The binder covers a patch on a Porphyromonas peptidyl-prolyl cis-trans isomerase where strands rich in aromatic residues meet short helices and several loops. It is a nanobody, and both chains are numbered sequentially, without an antibody numbering scheme.

Target: MKLYRTLSAAALLLAAVHTHSWAQTATTTEGKKVTAEQASYALGTMVGRSIEETLKGAPGGKNLDKAIILKSITEYFSGNSQLSPEDAGNQLNSYFETAQKAEAEARKAEGEKFLAENAKKKGVKVTESGLQYKILVEGKGIKPTVEDTVQVHYRGRLIDGTEFDSSYSHGEPIKFSPLQVIPGWTEGLCLLRKGTKAELYIPASLAYGDRGAGNKIPPHSVLIFEIEMLDVIKGEPIPVSDISKVDDKGAAPKADSKEAKATSKTKLKKK

Starting nanobody: QVQLVESGGGLVQPGRSLRLSCAASGYTKSFAYMAWYRQAPGKQRELVASIASPNSTDYADSVKGRFTISRDNGKNTVYLQMNSLKPEDTAVYYCNVILGDYWGQGTQVTVSS

Predicted complex (target, then binder):
């Protein structure tokens, strides 16, 4: 989650501007005009909704006291406000920044606790990097190297179960080099034989770290991926001048027609 | 090597529209989770819009109703349609492929009367 934009006087005024347009169109089907009293109540309702959205959505917002908020609004209208708008904005920004940092640290601690407990579960293996994985169905095919192309289905989730991405939702698997993904996938995919189904449990340091990603992966997120390794396509052999580099084991042809194979393979699953 | 190339930026007057494109090369045709970010001078990079499967989109509050993210999986391309542009939309806009954490060089959008 990125830094929240502070709720400013402009944000509250924008809600009121929207109600201005709405008030103009509020004539009933019977042609009755909306009175100023009715419009005043409606404006207050829209402001209240905006405040409630802030309380629910902003970091630390659930700890804000509605009674104090209402008191300060009353004092503002009476000319008795204790804060300038500038000082109020600065205080609010500082509060939200502190709360956001606290939520990020809590998420980091939850992730560390999850990984520590998960490492003890049956079938879970931990690598030197801290990546954890569990084989659900052992495949019989070859293991990819970073020089190969892999085709996988996947489903990605946060530790709370929230799904952020899935190849199943797109209706086709993805095909890529293990070097083209986050470090936890790069390492993890090379542990999986063709035909394997596995779960990867990826520390934030091997994923998106302190920044997170998009709207769905907050900072310090541990990621859980279900992976199906559908295919491993050997990379092109190392040039003859390096004959001692032998991950090609004589079974690797020159990779001349990957697009044709990818096209036919993309029709394979997803019903 | 995965490369992302943003295009479509420029100088425009308030109220006008631009369409940004992000072409990916060296990556598969199936981009699952992609995003547009922007960074104004002296500010942190902020999320503008994201698209996940199958058409799950999300928007920053400041652009909701004005901007639309979409993609063309056949061309490995994601788009940002930006309508009703405002001076506060002035920024460098970056494309991001979430799965691989790849970023482009950005495209400048300047909204000025």
């Amino acid at each position: 989650m990125k830094l929240y934009r502070t709720l400013s006087a402009a944000a509250l005024l924008l809600a009121a501007v929207h109600t201005h347009s709405w008030a103009q169109t509020a004539t009933t089907t019977e042609g009755k005009k909306v009175t100023a009293e009715q419009a005043s109540y409606a404006l207050g309702t829209m402001v209240g909704r905006s405040i409630e959205e802030t309380l629910k959505g902003a970091p630390g917002g659930k700890n804000l006291d509605k009674a104090i908020i209402l008191k300060s609004i009353t004092e503002y209208f009476s000319g008795n406000s204790q804060l300038s708008p500038e000082d109020a904005g600065n205080q609010l920004n500082s509060y939200f920044e502190t709360a956001q940092k606290a939520e990020a640290e809590a998420r980091k601690a939850e992730g560390e606790k999850f990984l520590a407990e998960n490492a003890k579960k049956k079938g879970v293996k931990v690598t030197e990097s801290g990546l954890q994985y569990k084989i659900l169905v052992e495949g019989k095919g070859i293991k990819p190297t970073v020089e190969d192309t892999v085709q996988v289905h996947y489903r990605g989730r946060l530790i709370d179960g929230t799904e952020f991405d899935s190849s199943y939702s797109h209706g086709e698997p993805i095909k890529f080099s293990p070097l083209q993904v986050i470090p936890g996938w790069t390492e993890g995919l090379c542990l999986l034989r063709k035909g394997t189904k596995a779960e990867l449990y990826i520390p934030a340091s091997l994923a998106y770290g302190d920044r997170g990603a998009g709207n769905k992966i907050p900072p310090h997120s541990v990621l859980i991926f279900e992976i199906e390794m559908l295919d491993v396509i050997k990379g092109e052999p190392i040039p003859v001048s390096d004959i001692s580099k032998v991950d090609d084991k004589g079974a690797a042809p020159k990779a001349d027609s990957k697009e044709a194979k990818a096209t036919s393979k993309t029709k394979l699953k997803k019903k | 090597q995965v490369q992302l190339v943003e295009s479509g930026g420029g100088l425009v007057q308030p109220g006008r529209s631009l369409r940004l494109s992000c072409a990916a090369s060296g990556y598969t045709k199936s981009f699952a989770y992609m995003a547009w970010y922007r960074q104004a001078p002296g500010k942190q990079r902020e999320l503008v819009a994201s698209i996940a499967s199958p058409n799950s989109t999300d928007y920053a509050d400041s652009v909701k109703g004005r901007f639309t993210i979409s993609r063309d999986n056949g061309k490995n391309t994601v788009y940002l349609q930006m309508n009703s542009l405002k001076p506060e939309d002035t920024a460098v806009y970056y494309c991001n492929v979430i799965l691989g954490d790849y970023w482009g060089q950005g495209t400048q959008v300047t909204v000025s009367s």

The structures here are modeled, so every effect on binding is a prediction rather than a measurement. Each step mutates the baseline, meaning the best design so far, and is compared with it.

The first step, Y33L in CDR1, is expected to hurt. The binder's Tyr33 lies against target Asp165 and Lys216 and hydrogen bonds to the backbone of Asn215 and Lys216. With leucine, the model finds no reliable binding arrangement. Leucine is shorter and has no hydroxyl, so it probably cannot bridge these residues. Tyr33 stays.

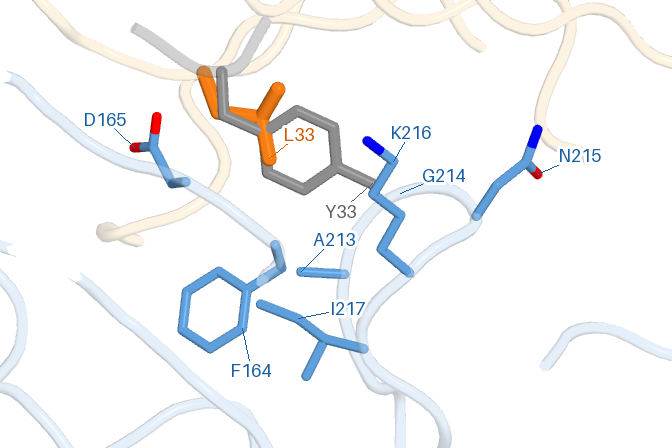
Y33L overlaid on the baseline pose near target Asp165, Asn215 and Lys216, with the old side chain gray, the new one orange and target residues blue. Dashes in these pictures mark polar contacts in a single prediction; the description keeps to bonds found in a majority of the models.

S30I+G100L, in CDR1 and CDR3, is expected to help and becomes the baseline. Ser30 only grazes target Glu172 and Ile174, and Ile30 finds no consistent partner. Gly100 skims target Gln180, Val181 and Tyr208, whereas Leu100 rests against Gln180.

The binder also shifts. Its Val2 and Asp101 gain backbone hydrogen bonds to target Gln180, and its Tyr27 settles against Lys175. Hydrogen bonds from binder Ser56 to Lys216 and from binder Tyr102 to Gln180 disappear. A closer fit around Gln180 could explain the gain, but neither mutation can be credited alone.

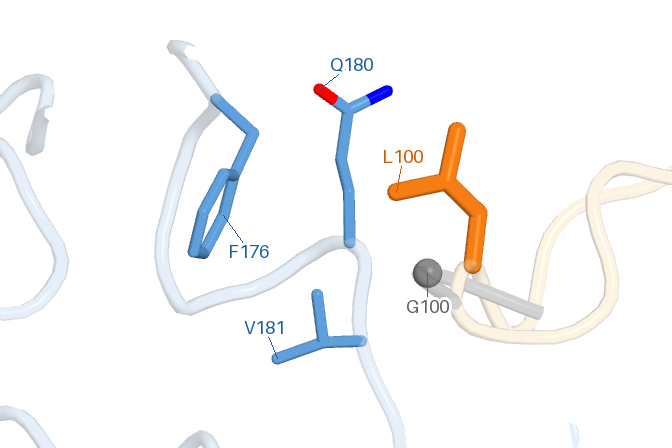
G100L beside target Phe176, Gln180 and Val181, with the old binder overlaid on the new pose.

Y27R+D58N is expected to hurt badly and is discarded. In CDR1, Tyr27 leans on target Lys175 and Phe176 and hydrogen bonds to the Ser177 backbone. In CDR2, Asp58 both touches and hydrogen bonds to target Asn215. The double mutant cannot be placed with confidence. Arginine trades an aromatic ring for a positive charge near a lysine, while asparagine removes a negative charge, and this step cannot separate the two effects.

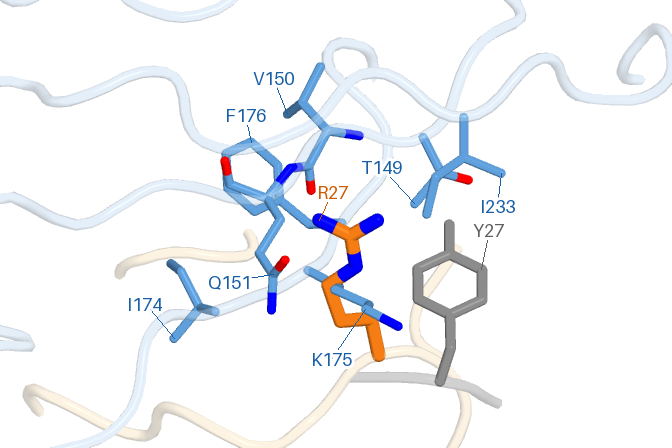
Y27R overlaid on the baseline pose near target Ile174, Lys175 and Phe176.

With L99W in CDR3, the mutation is expected to hurt severely. The binder's Leu99 nestles among target Tyr154, Trp185 and Phe225, and no convincing complex forms with tryptophan in its place. This aromatic pocket probably fits a branched aliphatic side chain but lacks room for a rigid double ring. Leucine remains.

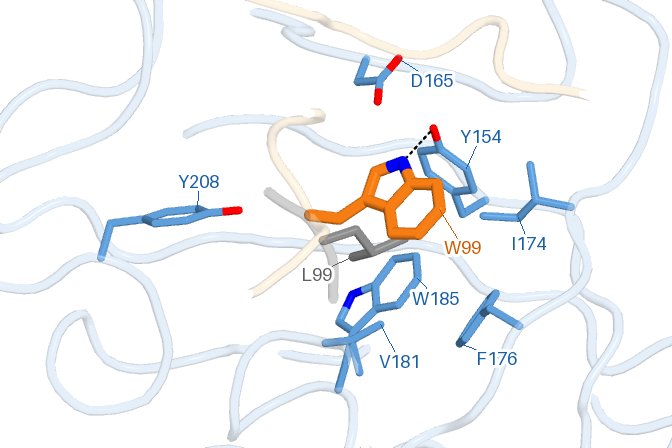
L99W among target Tyr154, Phe176, Trp185 and Tyr208.

T28M in CDR1 is expected to hurt a great deal, so it is dropped. Thr28 has no persistent target contact in this baseline, yet methionine leaves the binder without a dependable pose. The contacts do not explain this, although a beta-branched residue might help shape the loop.

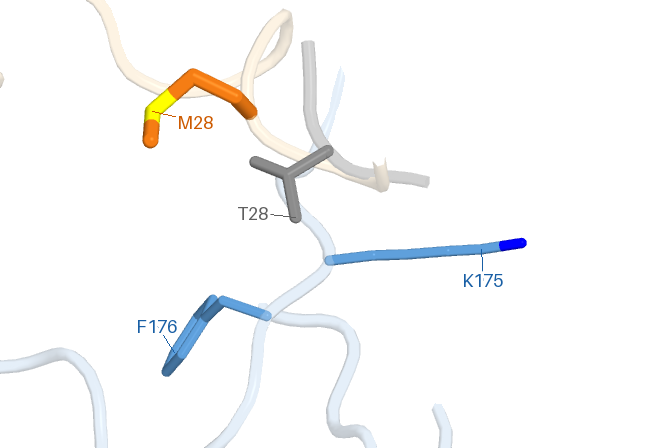
T28M overlaid on the baseline pose beside target Lys175 and Phe176.

Back in CDR1, Y33R is expected to hurt substantially. Tyr33 now contacts target Phe164 as well as Asp165 and Lys216, and still hydrogen bonds to the Asn215 and Lys216 backbone. Arginine has length and hydrogen bond donors, but gives no trustworthy pose. Taken with the leucine result, this suggests that the site favors a flat ring with a polar tip. Tyrosine is retained.

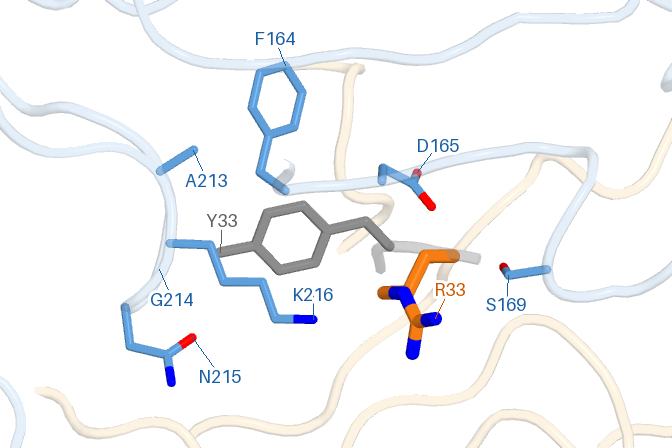
Y33R near target Phe164, Asp165, Asn215 and Lys216.

S53K in CDR2 is expected to hurt. The binder's Ser53 sits against Ser169 and His170 on a target helix, and lysine keeps only the His170 contact. The pose moves and binder Leu99 gains a backbone hydrogen bond to target Ile182, but the design still falls behind and is set aside. A long side chain may fit poorly this close to the helix.

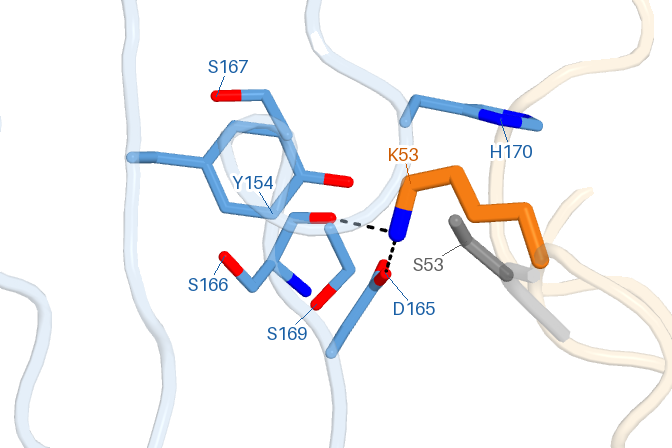
S53K beside target Ser166, Ser169 and His170.

Y102F in CDR3 is expected to make little difference. Both rings merely brush target Gln180, so the hydroxyl appears dispensable in this baseline. A shift in pose brings binder Tyr33 against target Ile217 without an overall advantage, and Tyr102 is kept.

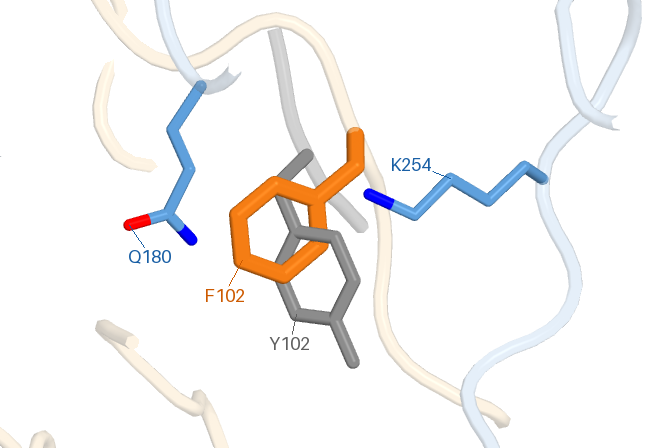
Y102F near target Gln180 and Lys254, with the old binder overlaid on the new pose.

On its own, D58N is expected to hurt sharply. In place of the binder's Asp58 lying against target Asn215 and hydrogen bonding to it, there is no well-defined complex. The two side chains are nearly the same size, which points to the carboxylate's charge or its pair of acceptor oxygens. Asp58 stays. This mutation could account for the earlier Y27R+D58N result by itself, leaving the effect of Y27R unknown.

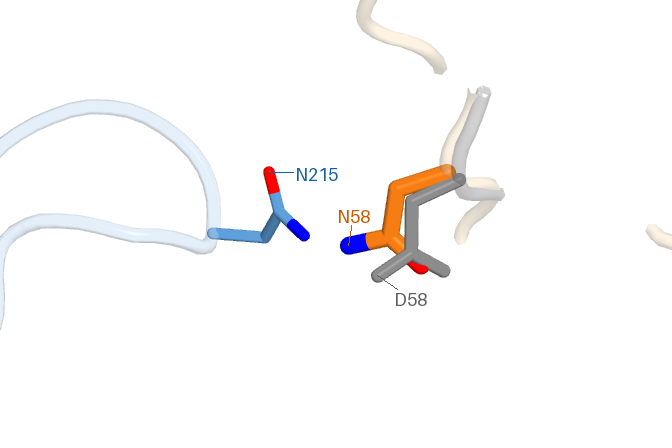
D58N overlaid on the baseline pose next to target Asn215.

The next step, S53L, is expected to hurt considerably and is not kept. Serine's snug contact with target Ser169 and His170 gives way to an uncertain pose. Since a charged and a hydrophobic replacement both fare worse, their extra bulk is a plausible shared cause.

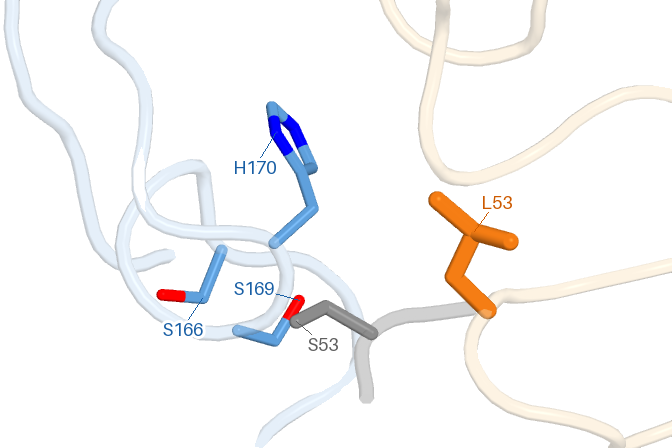
S53L beside target Ser166, Ser169 and His170.

S50E in CDR2 is expected to help, and it joins the baseline. The binder's Ser50 already hydrogen bonds to target Asn215. Glutamate bonds to that residue's backbone and also lies against it, while the pose adjusts and binder Asp58 loses its packing there. The longer reach and carboxylate likely suit this polar loop, where a backbone NH can serve as a donor.

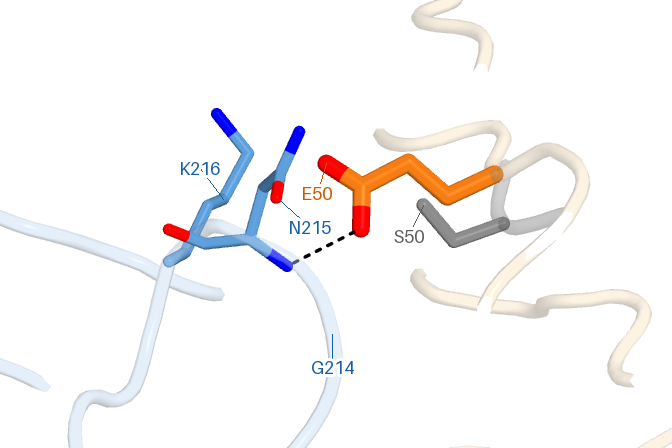
S50E against target Gly214, Asn215 and Lys216.

K29G in CDR1 is also expected to help and is carried forward. Lys29 contacts target Glu172 and forms a salt bridge with it, whereas glycine only skirts Glu172, Pro173 and Ile174. As the binder resettles, its Thr28 makes a backbone hydrogen bond with Lys175, its Phe31 meets Phe176 and its Ile98 meets Tyr208. Contacts from binder Ala32 to His170 and binder Ser53 to Ser169 are lost.

Glycine probably lets CDR1 lie closer along the target strand. An exposed salt bridge can be worth less than the backbone pairing and aromatic packing that replace it.

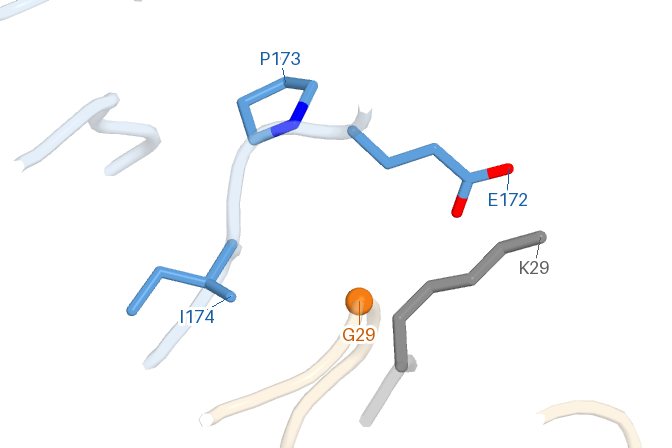
K29G near target Glu172, Pro173 and Ile174.

In CDR3, D101Y is expected to hurt heavily. The binder's Asp101 pairs backbone to backbone with target Gln180 and touches Val181. Tyrosine could in principle make the same backbone bond, but the model no longer settles on a pose. Its ring may crowd the loop, or the lost charge may matter. Aspartate remains.

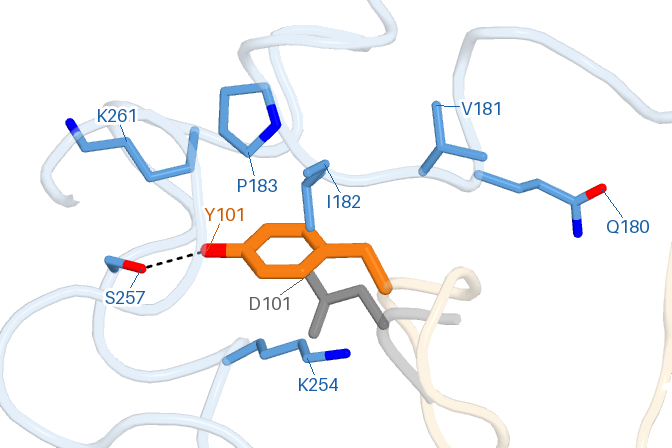
D101Y near target Gln180, Val181, Ile182 and Pro183.

D58P is expected to hurt by a wide margin and is rejected. Proline hardly reaches target Asn215 and cannot reproduce aspartate's hydrogen bond. Binder Glu50 gains a bond to Asn215 and binder Ile98 reaches Ile217, but Tyr33 loses both of its bonds to the target backbone and Phe31 leaves Phe176. As with asparagine, the missing carboxylate is a likely cause, perhaps compounded by proline's rigidity.

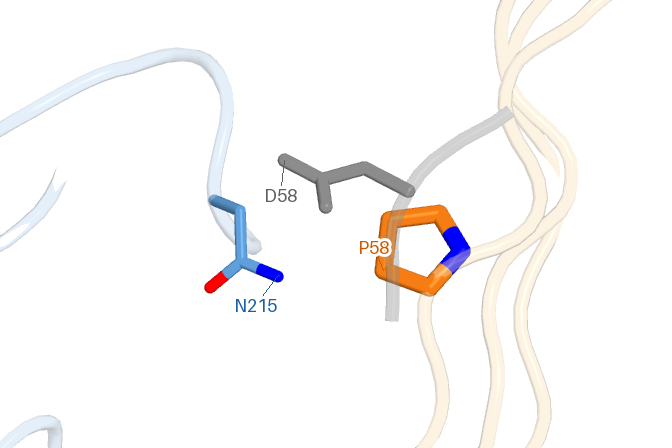
D58P next to target Asn215.

Together, Y33E+S53D are expected to hurt greatly, leaving the baseline unchanged. Tyr33 spans target Phe164, Asp165, Lys216 and Ile217 and bonds to the loop backbone, while Glu33 retains only contact with Lys216. Ser53 hydrogen bonds to target His170, but Asp53 scarcely meets it or Ser169. Binder Glu50 picks up contact with Gly214. Both mutated positions lose interactions, so the blame cannot be divided, though the result agrees with earlier preferences for tyrosine and serine.

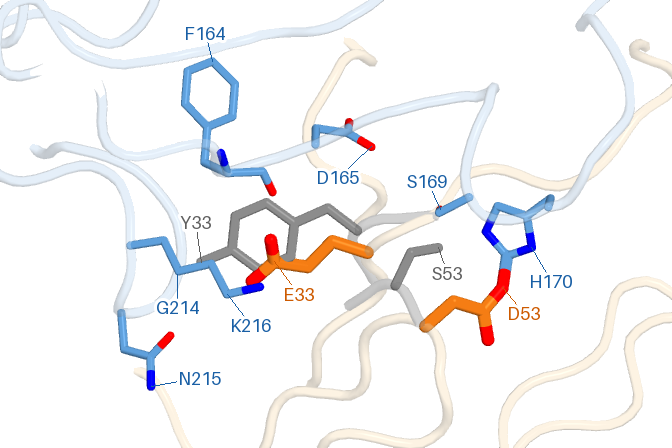
Y33E+S53D near target Phe164, Asp165, His170 and Lys216.

I98F in CDR3 is expected to hurt markedly. Ile98 rests on target Tyr208 and Ala213, with a backbone hydrogen bond to Tyr208. Phenylalanine keeps Ala213 but leaves Tyr208 for Phe164, Asp165, Lys216 and Ile217, the same surface that binder Tyr33 uses. Although binder Glu50 gains a bond to Asn215, Tyr33 loses its Asp165 contact and its bond to the Asn215 backbone, and Phe31 parts from Phe176. The new ring seems to compete with Tyr33, so Ile98 stays.

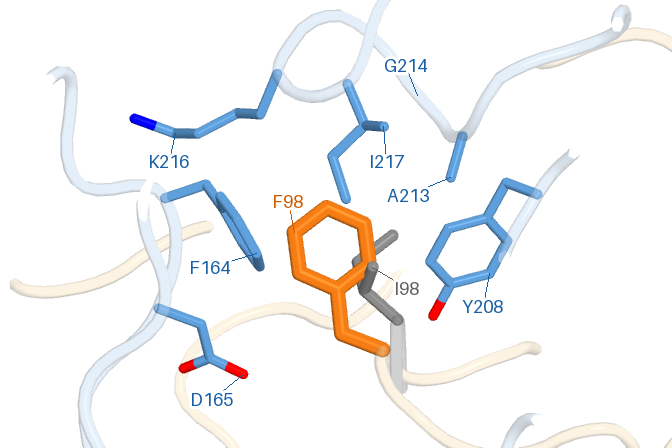
I98F among target Phe164, Asp165, Tyr208, Lys216 and Ile217.

The best design overall carries K29G+S30I+S50E+G100L. It is predicted to bind far better than the starting nanobody, with moderate confidence in the modeled interface.

Final nanobody: QVQLVESGGGLVQPGRSLRLSCAASGYTGIFAYMAWYRQAPGKQRELVAEIASPNSTDYADSVKGRFTISRDNGKNTVYLQMNSLKPEDTAVYYCNVILLDYWGQGTQVTVSS

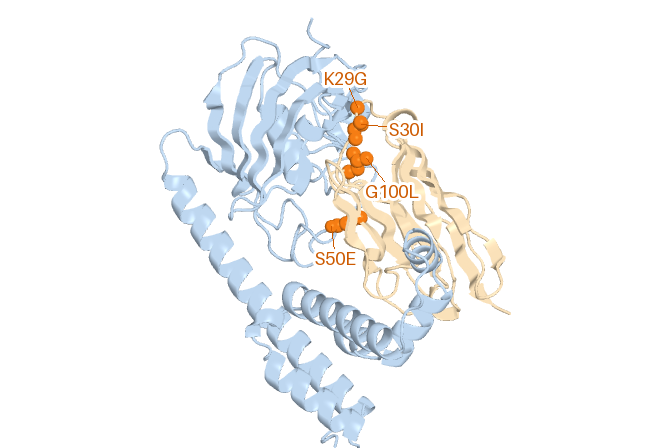
The final complex, with the target pale blue, the binder pale orange and side chains that differ from the start as orange spheres.

Against this target, the predictions favor a medium-sized aliphatic core: binder Leu99 in the pocket of Tyr154, Ile182, Trp185 and Phe225, and binder Ile98 against Tyr208 and Ala213. The target loop from Gly214 to Ile217 is best met by tyrosine at binder position 33 and carboxylates at 50 and 58, with framework Tyr37 and Leu47 alongside. Target His170 suits a small serine at binder position 53 and also bonds to framework Arg71.

Backbone pairing holds the edges, from binder Thr28 to target Lys175 and from binder Asp101 to target Gln180. Glycine at 29 appears to make room for the former, while binder Tyr27 and Phe31 cover target Phe176. Ile30 and Leu100 are supported only as a pair, and position 102 accepts tyrosine or phenylalanine.

The predictions argue against aromatic rings at binder positions 98, 99 and 101, bulk at 53, methionine at 28, and giving up Tyr33 or Asp58. They favor added contacts only where the neighboring interactions that carry the interface stay in place.